The target is a bacterial STAS/SEC14 domain-containing protein: MFESEYARCEYIEKDNVVFHTWKKEAHYDDYRDPVKASLELLRDHENSVFIVDARNGFEDVPEDVEWGFKWFLPELKKTGCKIWGFILPQVCQIEGEIDLWTKEIEKNFRVIRAESYEDIVKQIGVGV

The starting design was a 63-residue minibinder: QTFEELLAKLKNSDFLSPEELAELFKKYGGVFREYRKKNKDDPESKFAYRKAIRLAIYLAKKQ

Structure prediction before any mutation:
């Protein structure tokens, strides 16, 4: 488990989820350190689902977007993660930015959007 | 001024070279963040920001 002023990162065993919660606007090291912590949890829990709670989401600086696309996404793919969930508010001020991320993410991952953690988990658990 | 020229290109459809993109992020990233912060409700500022994001994605995928 990781916790800072900016984010919380934890593994939820019952759902097999690495849960990344943004608490506060973060950039550079304050942004990248929690993202790296979530990646380590994803490495430790092969085939887990990655869920980002972005209800307190914010506009990324372009440098962090470049870093995320160049480094984080390839590393995430290596963990065996197949599903990436976004928890977003009903009115999402950063929806356009989420769409730009989704366009690249969905090449290798199933992307799920919902307004709550429970709704994402329900979508993961649908079917047999 | 170089930041002002780069910002003007971000505010419209003008081409930004790879060298200009690298300069924007490396030298002026902090200045651009302050510009966006001070002009958060300005549609022109939002457009420039989204263009900078699309360009950051382009740079990441190039190498």
């Amino acid at each position: 488990m990781f916790e800072s002023e900016y984010a919380r990162c934890e593994y939820i065993e019952k759902d097999n989820v690495v849960f990344h919660t943004w608490k506060k606007e973060a950039h550079y090291d304050d942004y990248r350190d929690p993202v790296k912590a979530s990646l380590e949890l994803l490495r430790d829990h092969e085939n887990s689902v990655f869920i980002v709670d972005a209800r307190n989401g914010f506009e990324d600086v372009p440098e962090d977007v470049e870093w995320g696309f160049k480094w984080f996404l390839p590393e995430l793919k290596k963990t065996g993660c197949k599903i990436w969930g976004f928890i977003l508010p009903q009115v999402c001020q950063i929806e356009g930015e989420i769409d730009l991320w989704t366009k690249e993410i969905e090449k290798n991952f199933r992307v799920i959007r919902a307004e709550s953690y429970e709704d994402i988990v329900k979508q993961i658990g649908v079917g047999v | 001024q170089t930041f002002e020229e780069l910002l003007a290109k971000l505010k419209n459809s003008d081409f930004l070279s790879p060298e200009e993109l690298a300069e924007l992020f490396k030298k002026y990233g902090g200045v651009f963040r302050e510009y966006r912060k001070k002009n958060k409700d300005d549609p022109e500022s939002k457009f420039a920001y989204r263009k900078a994001i699309r360009l950051a994605i382009y740079l990441a995928k190039k190498q």

The site on the target was a largely helical surface, with the hydrophobic Pro62, Val65, Phe69 and Leu100 set among Glu59, Glu63, Glu66, Glu97 and Glu104. The binder met it with its second and third helices. Every structure and outcome here comes from computation, with no affinity measured.

## Round 1: Phe25Arg and Ala60Gly

Together, Phe25Arg and Ala60Gly made a far poorer predicted binder than the starting design. The binder's Phe25 had rested against target Pro62 and Glu63, and its Ala60 against target Glu66, Phe69 and Lys70. Both mutations sacrificed nonpolar surface, but the variant could not be placed reliably, leaving the cause open.

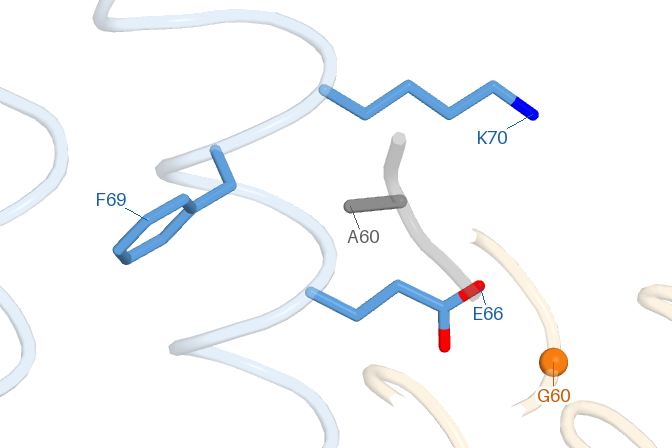
Ala60Gly overlaid on the earlier pose near target Glu66, Phe69 and Lys70, with the old side chain gray, the new residue orange and the target blue. The close-ups each come from a single predicted structure, whose polar contacts are dashed; the description keeps to bonds found in a majority of the models.

## Round 2: Ala52Met and Ala60Gly

Ala52Met with Ala60Gly was predicted to boost binding greatly, and this became the current lead. Binder Ala52 had only grazed target Pro62, whereas the longer methionine settled against it. Gly60 kept just a light touch on the alanine's former neighbors. Elsewhere, binder Arg33 gained a hydrogen bond to target Tyr28, though Tyr49 lost one to the target backbone. Better coverage of the proline and extra room at position 60 may both have helped.

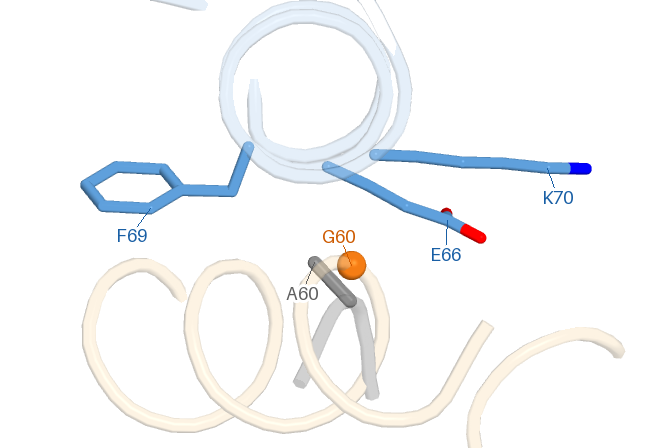
Ala60Gly beside target Glu66, Phe69 and Lys70.

## Round 3: Leu59Ala and Gly60Leu

Leu59Ala and Gly60Leu were predicted to impair binding severely. Binder Leu59 had lain against target Glu66, with Gly60 just short of Phe69 and Lys70. No dependable complex emerged. The alanine probably gave up useful contact, or the leucine lacked room, or both.

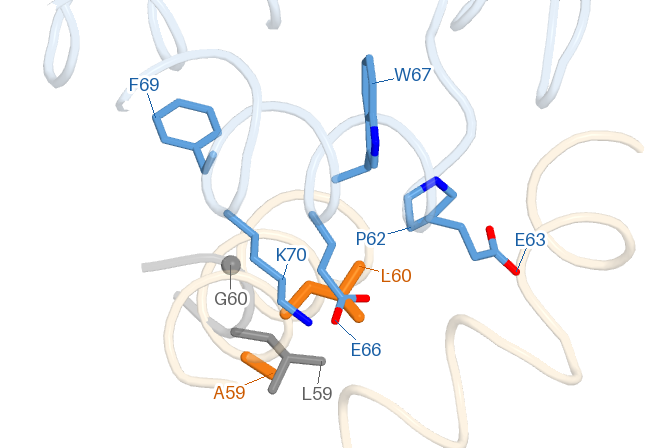
Gly60Leu and Leu59Ala overlaid on the earlier pose near target Glu66, Trp67, Phe69 and Lys70.

## Round 4: Arg54Glu and Leu59Ile

Arg54Glu plus Leu59Ile gave a better predicted binder, and both were carried forward. Binder position 54 still touched target Leu100, and position 59 still touched target Glu66. Meanwhile, binder Phe25 reached Glu66 and Ile53 picked up Pro62. This suggests improved seating, although the contacts do not explain why reversing a charge near so many glutamates was tolerated.

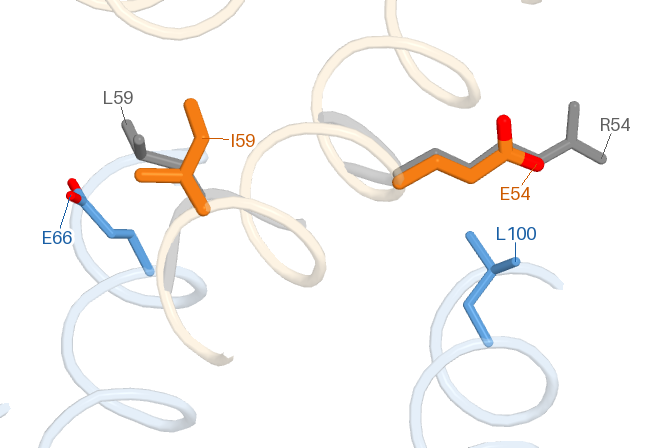
Arg54Glu and Leu59Ile with target Leu100 and Glu66.

## Round 5: Phe25Leu and Arg33Ala

The combination of Phe25Leu and Arg33Ala was predicted to diminish binding. The binder's Leu25 held on to target Pro62 but lost Glu66. Arg33 had supplied a hydrogen bond to target Tyr28, contact with Val61 and a salt bridge to Glu63, none of which alanine could replace. Those losses apparently outweighed new contacts along the binder's third helix.

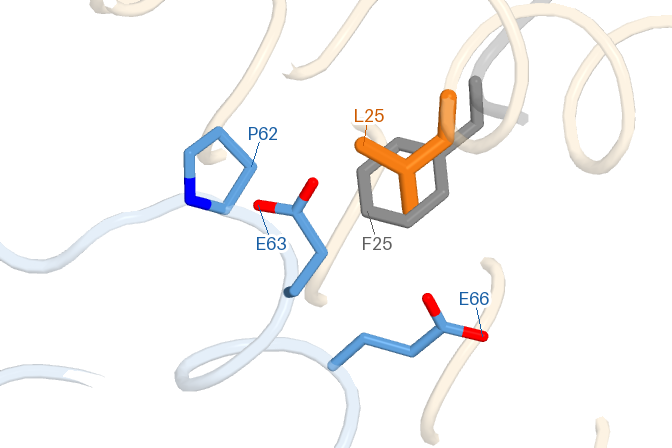
Phe25Leu beside target Pro62, Glu63 and Glu66.

## Round 6: Arg36Glu and Ile53Leu

Arg36Glu and Ile53Leu produced a much poorer predicted binder. At binder position 36, a salt bridge to target Glu59 became a meeting of two negative charges, though binder Lys40 stepped in to pair with Glu59. Leu53 traded target Val65 for Glu97. Both repulsion and a changed hydrophobic fit could have contributed.

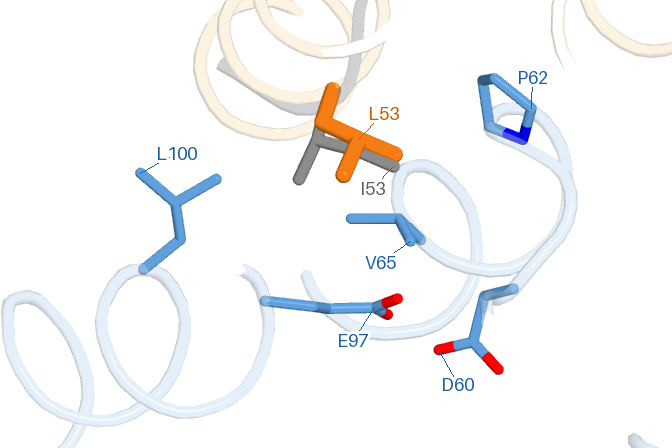
Ile53Leu among target Asp60, Pro62, Val65, Glu97 and Leu100.

## Round 7: Glu54Tyr and Gly60Tyr

Glu54Tyr with Gly60Tyr was predicted to diminish binding sharply. Binder Glu54 had touched target Leu100, while Gly60 faced the helix carrying target Phe69. The variant's position was too uncertain to read contacts from, but an aromatic ring in the glycine's narrow space was a plausible obstacle.

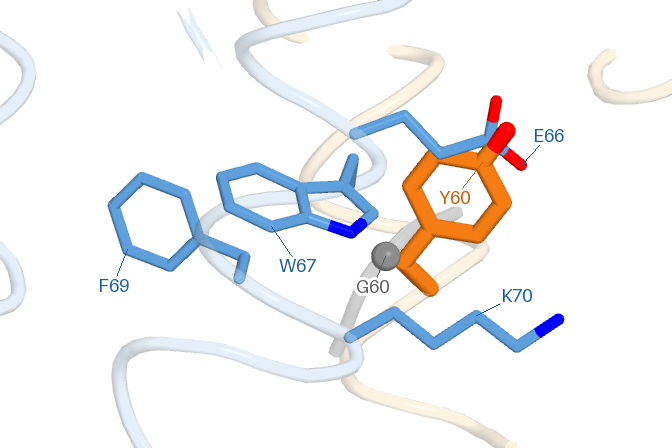
Gly60Tyr overlaid on the earlier pose near target Glu66, Trp67, Phe69 and Lys70.

## Round 8: Tyr49Ala and Ile57Val

Tyr49Ala and Ile57Val were predicted to impair binding substantially. The binder's Tyr49 had leaned on target Glu59 and hydrogen-bonded to Glu97, whereas alanine only brushed Glu59. Val57, one carbon smaller than isoleucine, kept target Phe69 but lost Leu100 and Glu104. Both replacements seemed too short to bridge their neighbors.

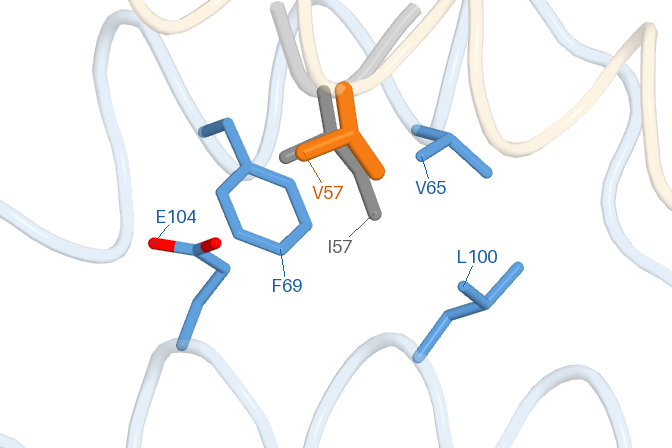
Ile57Val with target Val65, Phe69, Leu100 and Glu104.

## Round 9: Lys40Gly and Ala56Val

With Lys40Gly and Ala56Val, the design was a far poorer predicted binder. Lys40, in a binder loop, had hardly reached target Glu59, but Ala56 had nestled among target Pro62, Val65 and Glu66. No trustworthy arrangement was found. Crowding by the branched valine seemed likely, though glycine might also have loosened the loop.

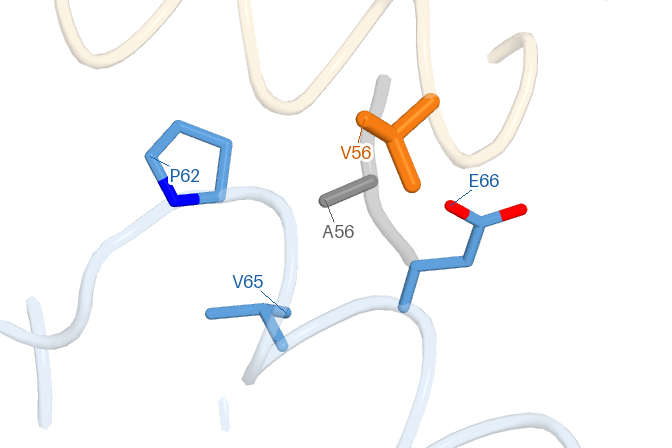
Ala56Val next to target Pro62, Val65 and Glu66.

## Round 10: Phe25His and Lys61Trp

Phe25His and Lys61Trp were predicted to cut binding heavily. Binder Phe25 had covered target Pro62 and Glu66, while Lys61 had touched target Phe69 and formed a salt bridge with Glu104. Histidine is more polar than phenylalanine, and tryptophan cannot form that bridge. With the binding geometry unresolved, either could have been responsible.

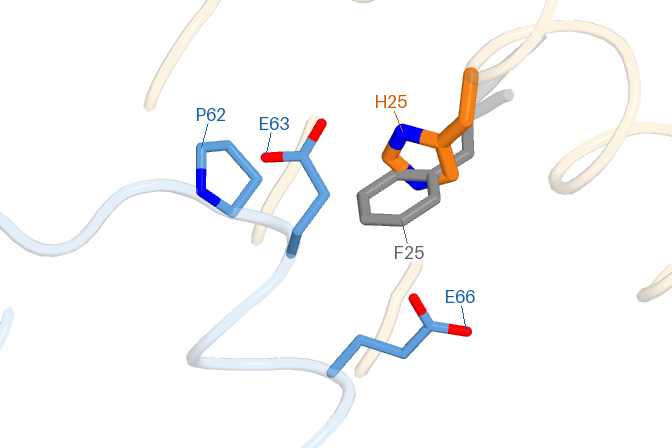
Phe25His overlaid on the earlier pose near target Pro62, Glu63 and Glu66.

## Round 11: Phe32Tyr and Ile59Leu

Phe32Tyr and Ile59Leu were predicted to improve binding, and the variant took over as the current lead. Binder Tyr32 kept a ring against target Pro62, and the restored Leu59 stayed on target Glu66. Binder Tyr49 and Ile53 gained contact with target Glu97, while Ile53 left Pro62. The new hydroxyl formed no hydrogen bond to the target, so the contacts offered no simple explanation.

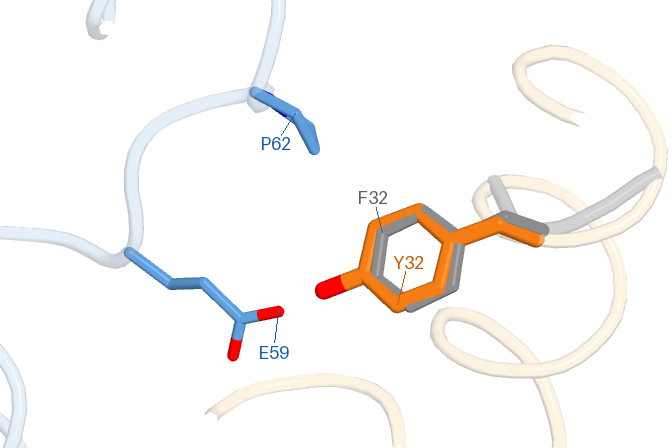
Phe32Tyr beside target Glu59 and Pro62.

## Round 12: Ala22Met and Phe47Ile

Ala22Met with Phe47Ile made a much poorer predicted binder. Neither binder position had been in lasting contact with the target. Met22 now reached target Pro62 and Ile47 remained uninvolved, but binder Arg33 lost its salt bridge to target Glu63. The methionine may have crowded the site, or removing the phenylalanine may have disturbed the binder's own packing.

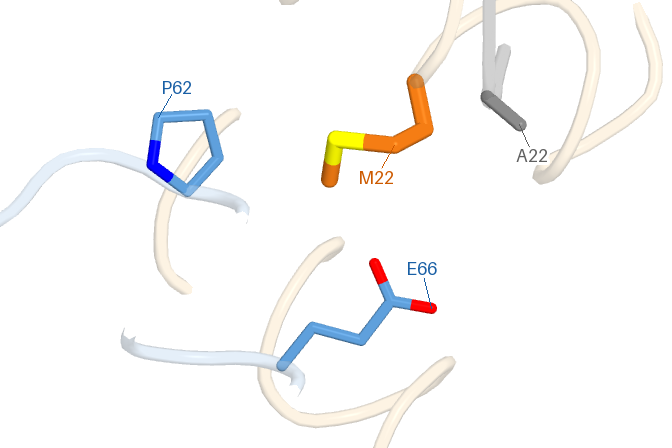
Ala22Met near target Pro62 and Glu66, with the old binder overlaid on the new pose.

## Round 13: Leu59Tyr and Gly60Tyr

Leu59Tyr and Gly60Tyr were predicted to impair binding drastically. Two large rings replaced the binder's leucine on target Glu66 and its glycine facing Phe69 and Lys70, and no convincing complex remained. As in rounds 3 and 7, bulk at position 60 was a likely culprit, though it always came with another mutation.

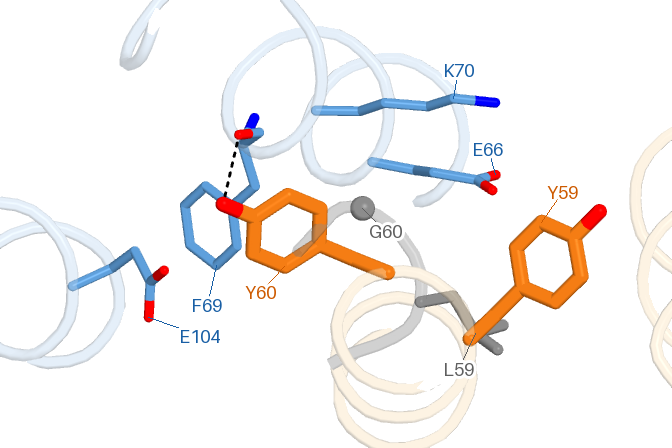
Gly60Tyr and Leu59Tyr near target Glu66, Phe69, Lys70 and Glu104.

## Round 14: Phe25Arg and Ile53Leu

Phe25Arg plus Ile53Leu was predicted to diminish binding greatly. The binder's Arg25 formed a salt bridge with target Glu66 but abandoned Pro62, and Leu53 lost target Val65. An exposed charge pair, which competes with water, probably could not repay the lost hydrophobic contact.

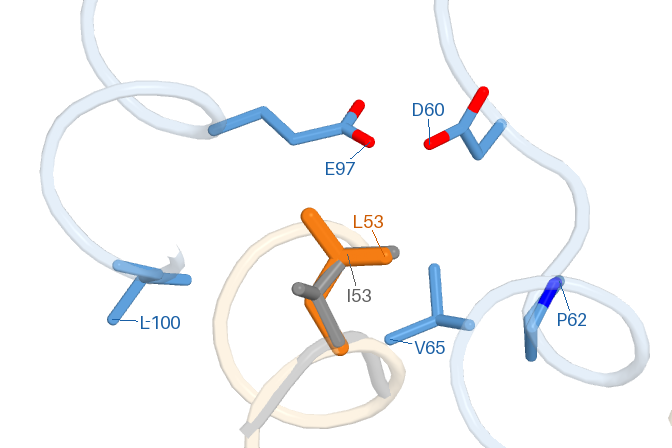
Ile53Leu with target Asp60, Pro62, Val65, Glu97 and Leu100.

## Round 15: Ile53Leu and Leu55Ile

Ile53Leu and Leu55Ile yielded a poorer predicted binder. Binder Leu53 kept the isoleucine's partners, target Val65, Glu97 and Leu100, and position 55 stayed out of the interface. The contacts therefore did not explain the decline, though altered branching could have affected the fit or the helix itself.

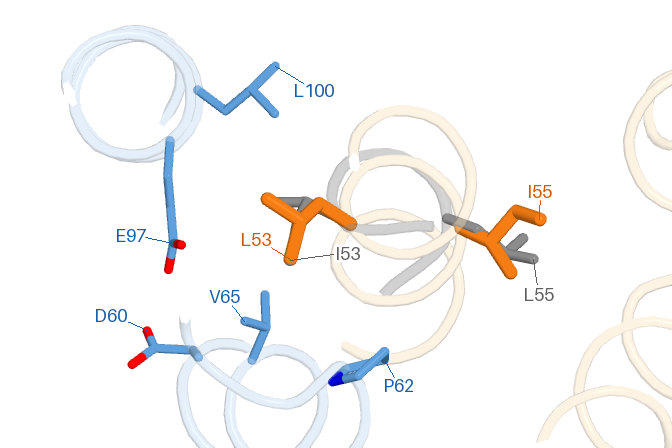
Ile53Leu and Leu55Ile shown with target Asp60, Pro62, Val65, Glu97 and Leu100.

## Round 16: Ala56Glu and Leu59Asn

Ala56Glu with Leu59Asn was a far poorer predicted binder. Binder Glu56 brought a negative charge close to target Glu97, and Asn59 touched target Pro62 instead of Glu66. The binder shifted, pulling Phe25 and Tyr32 off Pro62 and breaking the bond from Arg33 to target Tyr28. New contacts elsewhere apparently failed to offset this loss of fit.

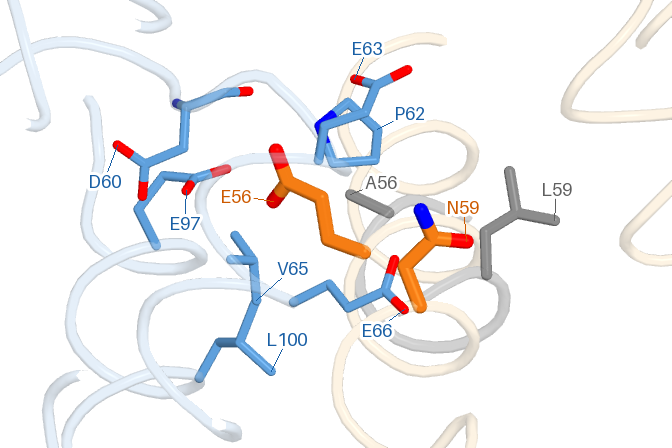
Ala56Glu and Leu59Asn near target Pro62, Val65, Glu66 and Glu97, with the old binder overlaid on the new pose.

## What this target wants

The best design came from round 11. Carrying Phe32Tyr, Ala52Met, Arg54Glu and Ala60Gly, it was a far better predicted binder than the start, with a confidently modelled interface.

Its sequence: QTFEELLAKLKNSDFLSPEELAELFKKYGGVYREYRKKNKDDPESKFAYRKMIELAIYLGKKQ

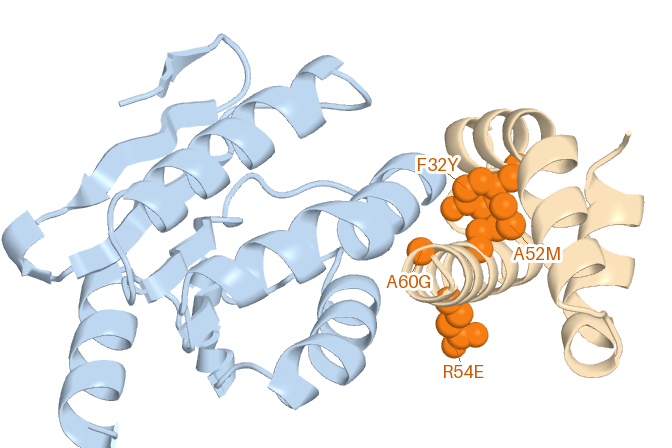
The final complex, with the target pale blue, the binder pale orange and side chains that differ from the start as orange spheres.

Since mutations came in pairs, preferences at single positions remain inferences. The predictions favored covering target Pro62 with the binder's Phe25, Tyr32 and Met52, and fitting its Ile53 and Ile57 across target Val65, Phe69 and Leu100. Binder positions 56 and 60 did best small, as alanine and glycine, while leucine or isoleucine served at 59.

Around that core, the predictions favored long polar side chains meeting the target's glutamates: binder Arg33 to Glu63, Arg36 to Glu59, Tyr49 to Glu97 and Lys61 to Glu104. They argued against bulk at binder positions 56 and 60, negative charge at 36 or 56, shortening 33, 49 or 57, and replacing Phe25 or Ile53, even with leucine.